Target: a thioesterase from Spongiibacteraceae.

Target sequence: MATHWDYPQPFIITVAVDDQHIDELGHTNNRIYNDWCEQAAWAHSTELGLTGKDYREMKIAMAIHEANYHYLAPSFVGDNISVATWLTGCDGRLTMQRSFQMINNSTGQCLFRGSWQLVCINLSTNKPSRMPAAFIETYVPAVVV

Starting binder sequence: NYFYEGKTDEELEKDIRDIFEEYKEDGDIVEDILDIIDYAGTYSPKQKLVMLKEYLEEIEEEEKQ

This is the structural model for those sequences.
Amino acid sequence: MATHWDYPQPFIITVAVDDQHIDELGHTNNRIYNDWCEQAAWAHSTELGLTGKDYREMKIAMAIHEANYHYLAPSFVGDNISVATWLTGCDGRLTMQRSFQMINNSTGQCLFRGSWQLVCINLSTNKPSRMPAAFIETYVPAVVV
Amino acid sequence: NYFYEGKTDEELEKDIRDIFEEYKEDGDIVEDILDIIDYAGTYSPKQKLVMLKEYLEEIEEEEKQ
Repeated sequence: MATHWDYPQPFIITVAVDDQHIDELGHTNNRIYNDWCEQAAWAHSTELGLTGKDYREMKIAMAIHEANYHYLAPSFVGDNISVATWLTGCDGRLTMQRSFQMINNSTGQCLFRGSWQLVCINLSTNKPSRMPAAFIETYVPAVVV
Repeated sequence: NYFYEGKTDEELEKDIRDIFEEYKEDGDIVEDILDIIDYAGTYSPKQKLVMLKEYLEEIEEEEKQ
């Protein structure tokens, strides 16, 4: 069976559900999926060539302005999950969009969809700022549409 | 900054609209102005105007290069 990803060319990390992820209801706490989004996003950005250290040194960041998360199905201890992410837009000036999808490799079920609206922020002032050349050169070519 | 000194929120909101009118023929700049206003949703009119003015100054500096 083919895995159905929403977009071509996903960047994928694999995570395993363990006891520390489980809430009192016996399934993965929703907060954990949010953590996996951030883990995947940083891993993807690192693979593309920009790390959190680069953001701090340049004092500029693509920061989350809005996040939308949809929790579609539960997961349980022992489940193996593919966490996919894509850049779905980047204007090369101020804004970028990132999407997420998670599929339970144990069941084939889509567990999660998410998106971020990101804005380029000057970390010294916390105000919107123009993307530096390094961001444009790194992120614009990686957009999958 | 002195351009907002002594102005009411209503007057500052008009100044923001005037910026939009000034740049309305530049699609990229208008899009950025709208994105900044969205980002600054609950900020005061003064804070929004400062953000816009500083961003537009960055564009001007880029054009000098």

All structures and binding outcomes described here were computed, not measured.

## Variant 1

The binder received Glu31→Asp, Asp38→Glu and Glu58→Lys. The original residues contacted the target's Arg93, His65 and Ser129/Arg130, respectively. The predicted effect was strongly negative. No reliable pose emerged, though Lys58 may have been repelled by Arg130.

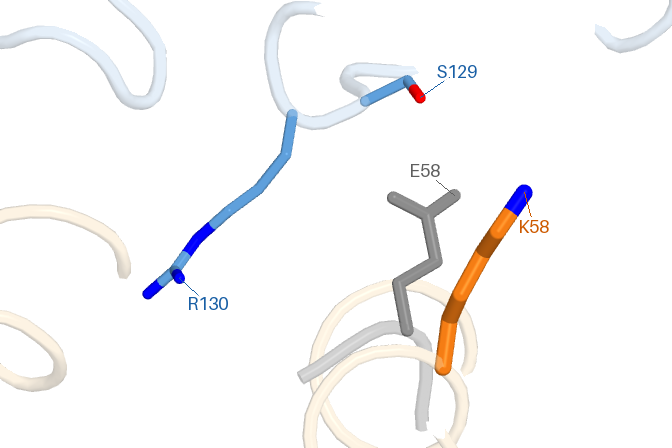
Glu58→Lys near target Ser129 and Arg130, with the old side chain gray, the new one orange and target residues blue. Dashes in these pictures mark polar contacts in a single prediction; the text counts only contacts that most of the models share.

## Variant 2

Asp28→Glu and Glu54→His changed the salt-bridge partners of target Arg93 and Lys127, while Tyr55→Phe altered a ring hydrogen-bonded to target Arg130. The variant was expected to be a weaker binder. Glu28 kept its bridge, but the other two polar interactions disappeared, probably contributing to the decline.

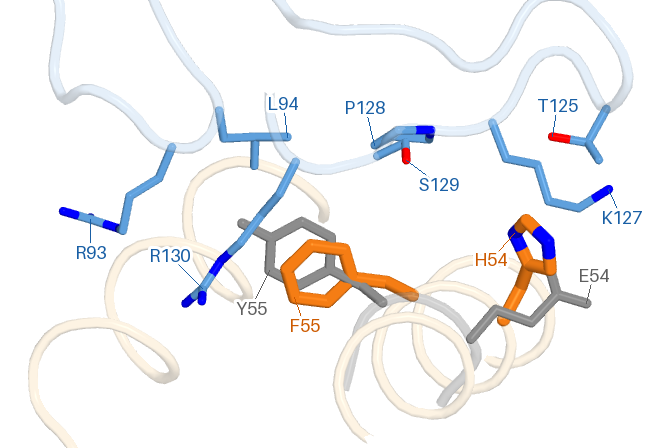
Tyr55→Phe and Glu54→His near target Leu94, Lys127 and Arg130.

## Variant 3

Tyr39→Trp enlarged a ring lying against target His65, Val119, Ile121 and Pro128, and Gly41→Ala changed a loop residue with no stable target contact. The pair was predicted to strengthen binding and entered the parent sequence. Trp39 met the same residues, perhaps covering this largely hydrophobic patch better, although Ala41 could have helped by stiffening the loop.

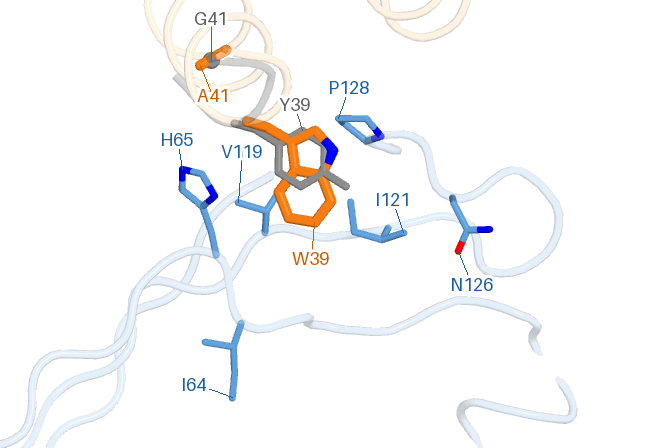
Tyr39→Trp and Gly41→Ala, with target His65, Val119, Ile121 and Pro128.

## Variant 4

Ile36→Met and Met51→Phe replaced residues resting on the target's Leu94/Pro128 and Lys127/Pro128, respectively. A much weaker binder was expected. Met36 kept both partners, but Phe51 lost Pro128, and binder Asp32 and Glu58 also lost contacts. The new shapes may have fitted poorly despite remaining hydrophobic.

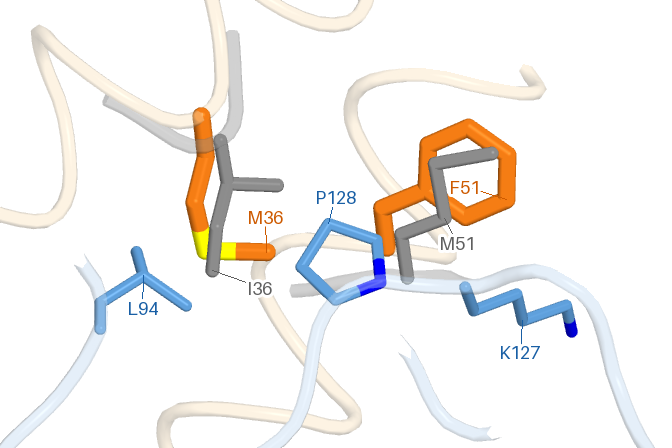
Ile36→Met and Met51→Phe near target Leu94, Lys127 and Pro128.

## Variant 5

Asp38→Gly, Glu54→Leu and Glu58→Asp affected the polar partners of target His65, Lys127 and Ser129/Arg130. Together they were predicted to weaken binding greatly. The binder could not be placed reliably; a helix-destabilizing glycine, lost charges and shorter reach at position 58 were all possible causes.

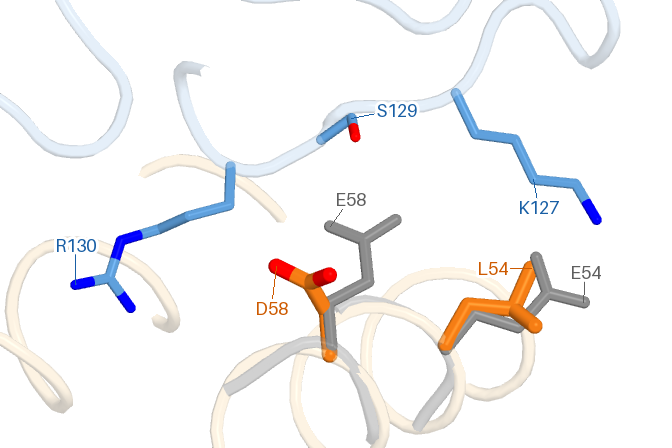
Glu58→Asp and Glu54→Leu overlaid on the parent's pose, near target Lys127, Ser129 and Arg130.

## Variant 6

Glu31→Ser and Glu54→Asp shortened side chains that formed salt bridges with target Arg93 and Lys127. The predicted effect was positive, and both were carried forward. Ser31 only grazed Arg93, while Asp54 kept its bridge. Binder Asp32 and Ile59 regained contact with target Arg130, and binder Tyr55 met target Leu94, suggesting better seating overall.

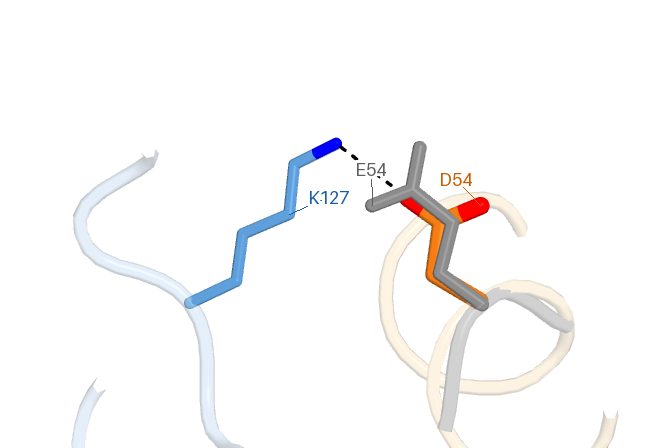
Glu54→Asp beside target Lys127.

## Variant 7

Asp28→Gln neutralized a partner of target Arg93, and Tyr55→Trp enlarged the ring against target Leu94, Ser129 and Arg130. Binding was predicted to weaken sharply. Gln28 formed no salt bridge, and Trp55 reached Arg93 but lacked the hydrogen bond to Arg130. Its bulk may have disturbed binder Asp32, which lost its own bridge to Arg130.

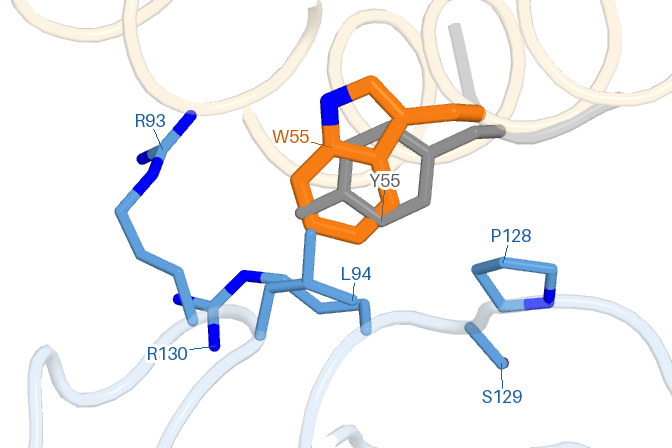
Tyr55→Trp among target Arg93, Leu94, Ser129 and Arg130.

## Variant 8

Asp35→Arg, at a contact with target Thr95, accompanied Tyr55→Phe and Glu58→Met, at residues hydrogen-bonded to the target's Ser129–Arg130 loop. The predicted effect was large and negative. Arg35 added contacts with target Leu94 and Val119, but neither Phe55 nor Met58 supplied the loop's hydrogen bonds, a loss that probably outweighed any gain.

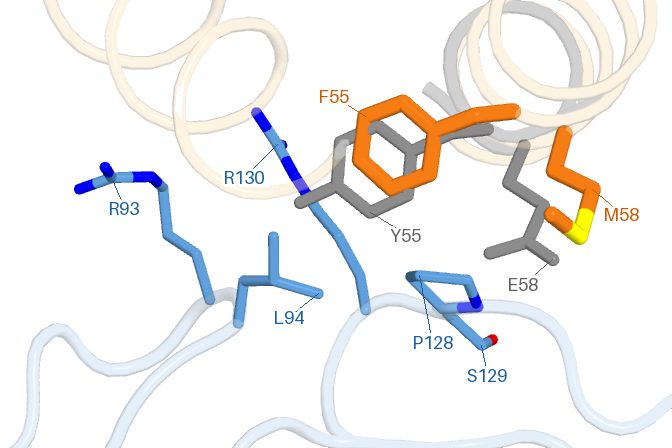
Tyr55→Phe and Glu58→Met near target Pro128, Ser129 and Arg130.

## Variant 9

Asp28→Met and Asp38→Asn removed acids that engaged target Arg93 and His65. This variant was expected to bind more weakly. Asn38 had a backbone hydrogen bond with His65, while Met28 lay against Arg93 without pairing with its charge, a plausible source of the loss.

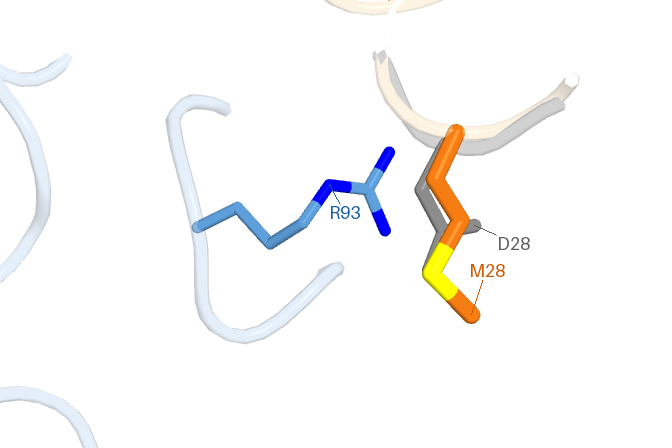
Asp28→Met beside target Arg93.

## Variant 10

The replacements were Ser31→Glu, Ile33→Leu and Asp35→Asn. Ser31 had brushed target Arg93, Ile33 had no lasting target contact, and Asp35 lay on target Thr95 near the target's Asp91. A stronger binder was expected, and it became the parent sequence. Glu31 restored the Arg93 bridge despite nearby Asp91. Asn35 kept Thr95 and probably relieved repulsion from Asp91, though the individual contributions were not separated.

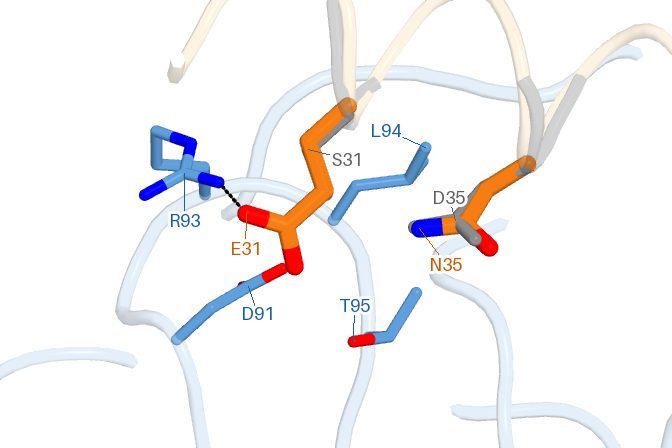
Asp35→Asn and Ser31→Glu near target Asp91, Arg93 and Thr95.

## Variant 11

Asp32→Glu lengthened an acid bridging target Arg93 and Arg130. It came with Asp54→Glu, opposite target Lys127, and Tyr55→Leu, opposite target Leu94, Ser129 and Arg130. The set was predicted to weaken binding severely. With no dependable pose, disruption around Arg130 was only a possible explanation.

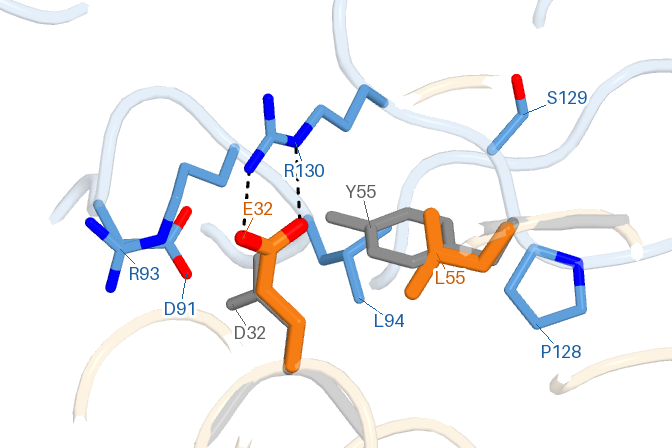
Asp32→Glu and Tyr55→Leu near target Arg93, Leu94 and Arg130.

## Variant 12

Asp28→Asn changed a partner of target Arg93, while Glu58→Arg and Glu62→Asp changed partners of target Arg130. The predicted effect was strongly negative. Asn28 hydrogen-bonded to Arg93, but Arg58 and Asp62 made no persistent contact. Reversing a charge beside Arg130 may also explain why binder Asp32 and Tyr55 lost their polar links to it.

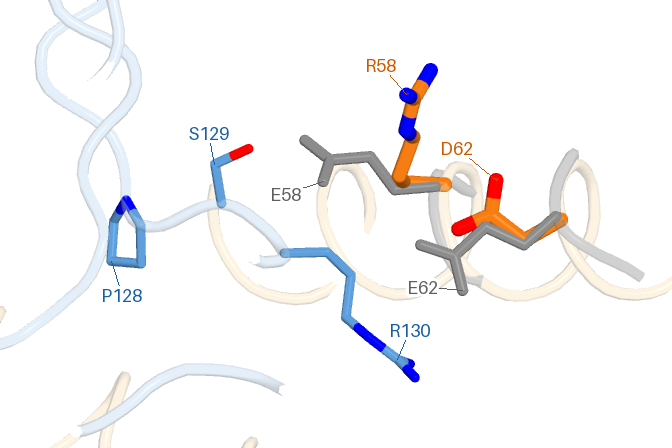
Glu58→Arg and Glu62→Asp near target Ser129 and Arg130.

## Variant 13

Asp54→Glu extended the acid paired with target Lys127, and Tyr55→Arg replaced the ring against target Leu94, Ser129 and Arg130. The result was expected to be a far weaker binder. Glu54 kept its bridge, whereas Arg55 retained only Leu94 and approached target Arg93. Lost ring packing and charge repulsion were likely causes.

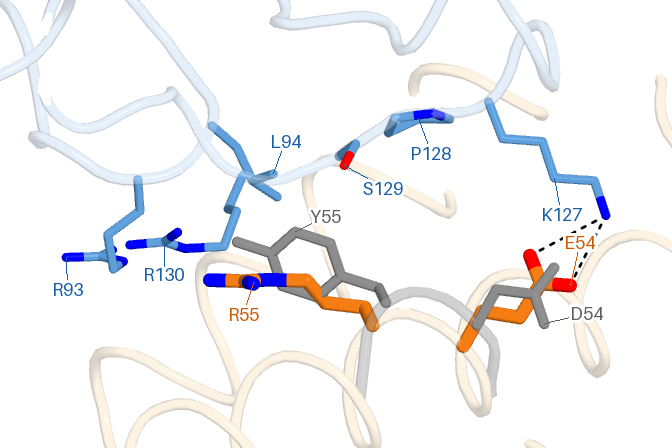
Tyr55→Arg and Asp54→Glu near target Arg93, Leu94, Lys127 and Arg130.

## Variant 14

Asp32→Tyr, Tyr55→Leu and Glu58→Leu each replaced a polar partner of target Arg130. Predicted binding fell steeply. No trustworthy pose was found, but the new side chains presumably suited this charged surface poorly.

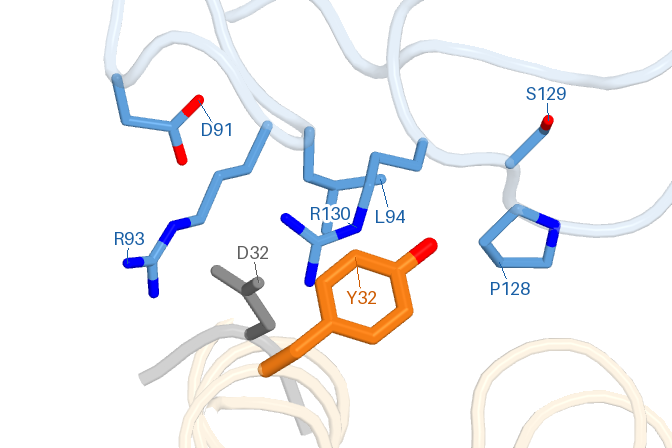
Asp32→Tyr near target Asp91, Arg93, Leu94 and Arg130.

## Variant 15

Trp39→Phe shrank the ring on target His65, Val119, Ile121 and Pro128, and Val50→Ile enlarged a residue skimming target Lys127. The predicted effect was roughly neutral, and the parent sequence was retained. Ile50 remained peripheral, and Phe39 kept only Ile121 and Pro128. The contacts did not explain why reduced coverage cost so little.

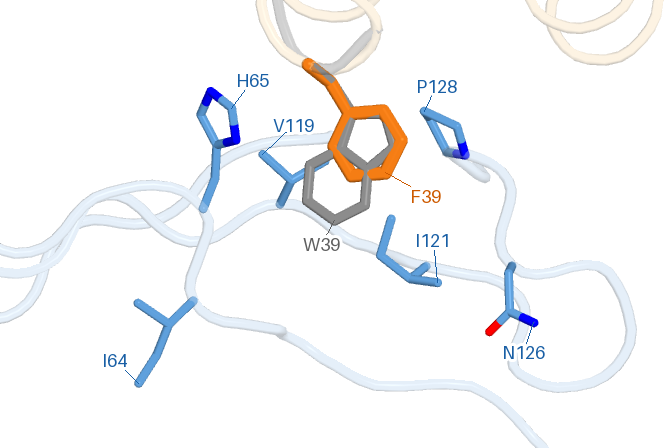
Trp39→Phe near target His65, Val119, Ile121 and Pro128.

## Variant 16

Asp32→Glu, Asp54→Val and Glu58→Tyr altered the acids facing target Arg93/Arg130, Lys127 and Ser129/Arg130, respectively. They were predicted to weaken binding greatly. The pose was uncertain, though removing negative charge opposite a basic surface probably contributed.

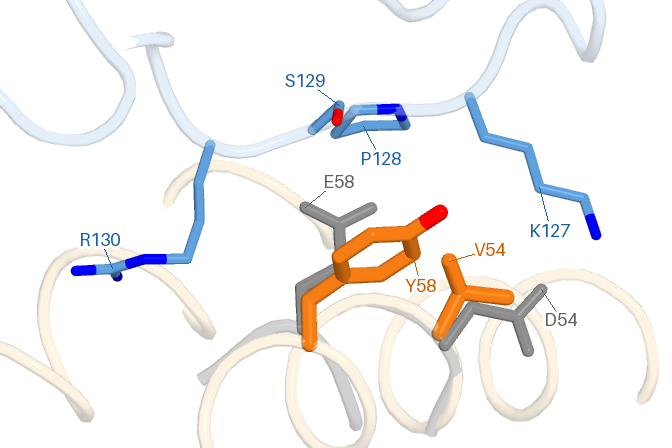
Glu58→Tyr and Asp54→Val overlaid on the parent's pose, near target Lys127, Ser129 and Arg130.

## Variant 17

Asp38→Glu changed a residue by now only just touching target His65, and Glu62→Leu removed an acid paired with target Arg130. The predicted effect was negative. Glu38 stayed marginal, and Leu62 touched Arg130 without a salt bridge. Binder Tyr55 lost its hydrogen bond and binder Ile59 its packing there, suggesting a looser hold on that arginine.

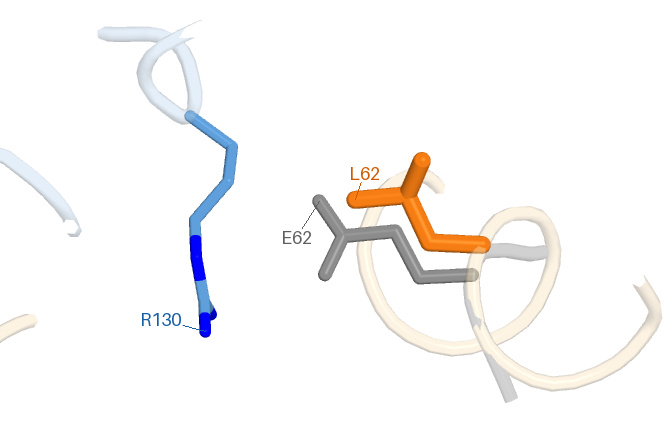
Glu62→Leu beside target Arg130.

## Variant 18

Asp28→Glu lengthened a partner of target Arg93, and Tyr55→Leu removed the ring contacting target Leu94, Ser129 and Arg130. A much weaker binder was expected. Glu28 preserved its bridge while Leu55 lost Arg130 entirely, making the missing tyrosine the likelier cause.

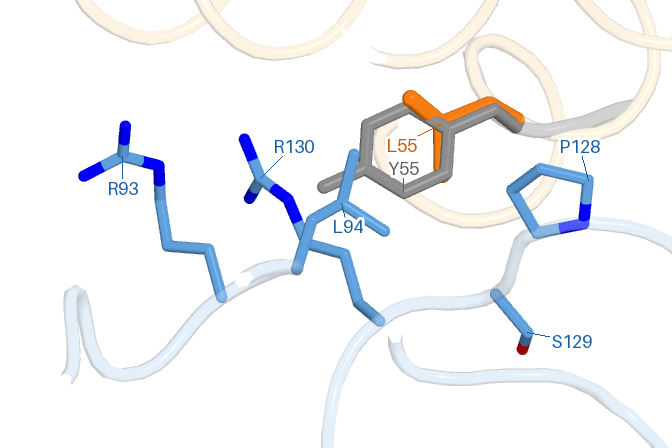
Tyr55→Leu near target Leu94, Ser129 and Arg130.

## Variant 19

Asp54→Glu, opposite target Lys127, was combined with Ile59→Val and Glu62→Asp, both at contacts with target Arg130. Predicted binding was essentially unchanged, so the parent sequence stood. Both acids kept their salt bridges and Val59 still touched Arg130, which apparently sufficed even though binder Met51 lost target Pro128.

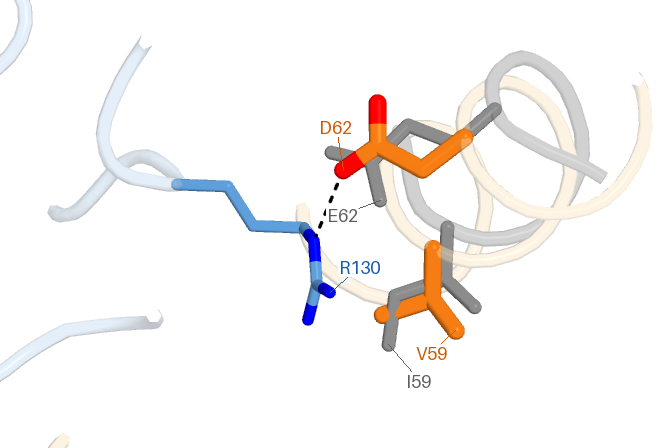
Glu62→Asp and Ile59→Val beside target Arg130.

## Final design

Variant 10 was the best overall and was predicted to bind far more strongly than the starting design. It carried Ile33→Leu, Asp35→Asn, Tyr39→Trp, Gly41→Ala and Glu54→Asp, with position 31 back at glutamate.

Final sequence: NYFYEGKTDEELEKDIRDIFEEYKEDGDIVEDLLNIIDWAATYSPKQKLVMLKDYLEEIEEEEKQ

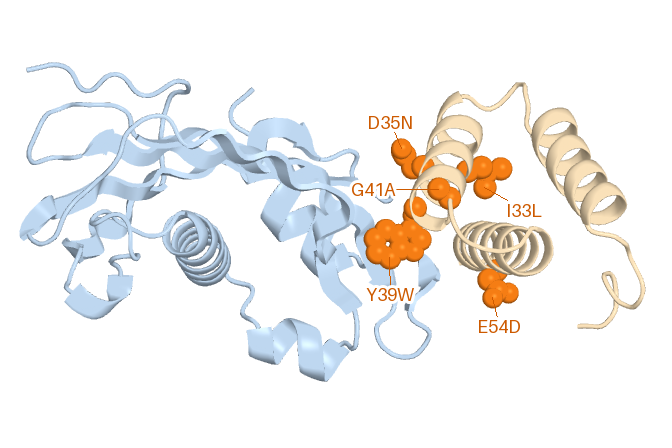
The final complex, with the target pale blue, the binder pale orange and side chains differing from the start as orange spheres.

## What the predictions favored

The predictions favored acids around the target's basic residues. On binder helix 2, Asp28, Glu31 and Asp32 paired with target Arg93, and Asp32 also reached target Arg130. On helix 3, Asp54 paired with target Lys127, while binder Tyr55, Glu58, Ile59 and Glu62 surrounded Arg130. Either acid could serve at binder positions 54 and 62, and neutral Asn35 appeared to suit the area near target Asp91.

For hydrophobic packing, they favored an aromatic ring at binder position 39, tryptophan or possibly phenylalanine, over target Ile121 and Pro128, with binder Ile36 and Met51 also against Pro128.

The changes to avoid were positive charges facing the target's arginines, loss of the acids paired with them, and above all replacement of binder Asp32, Tyr55 or Glu58. Every variant altering one of those three was predicted to bind more weakly, although each also carried other replacements.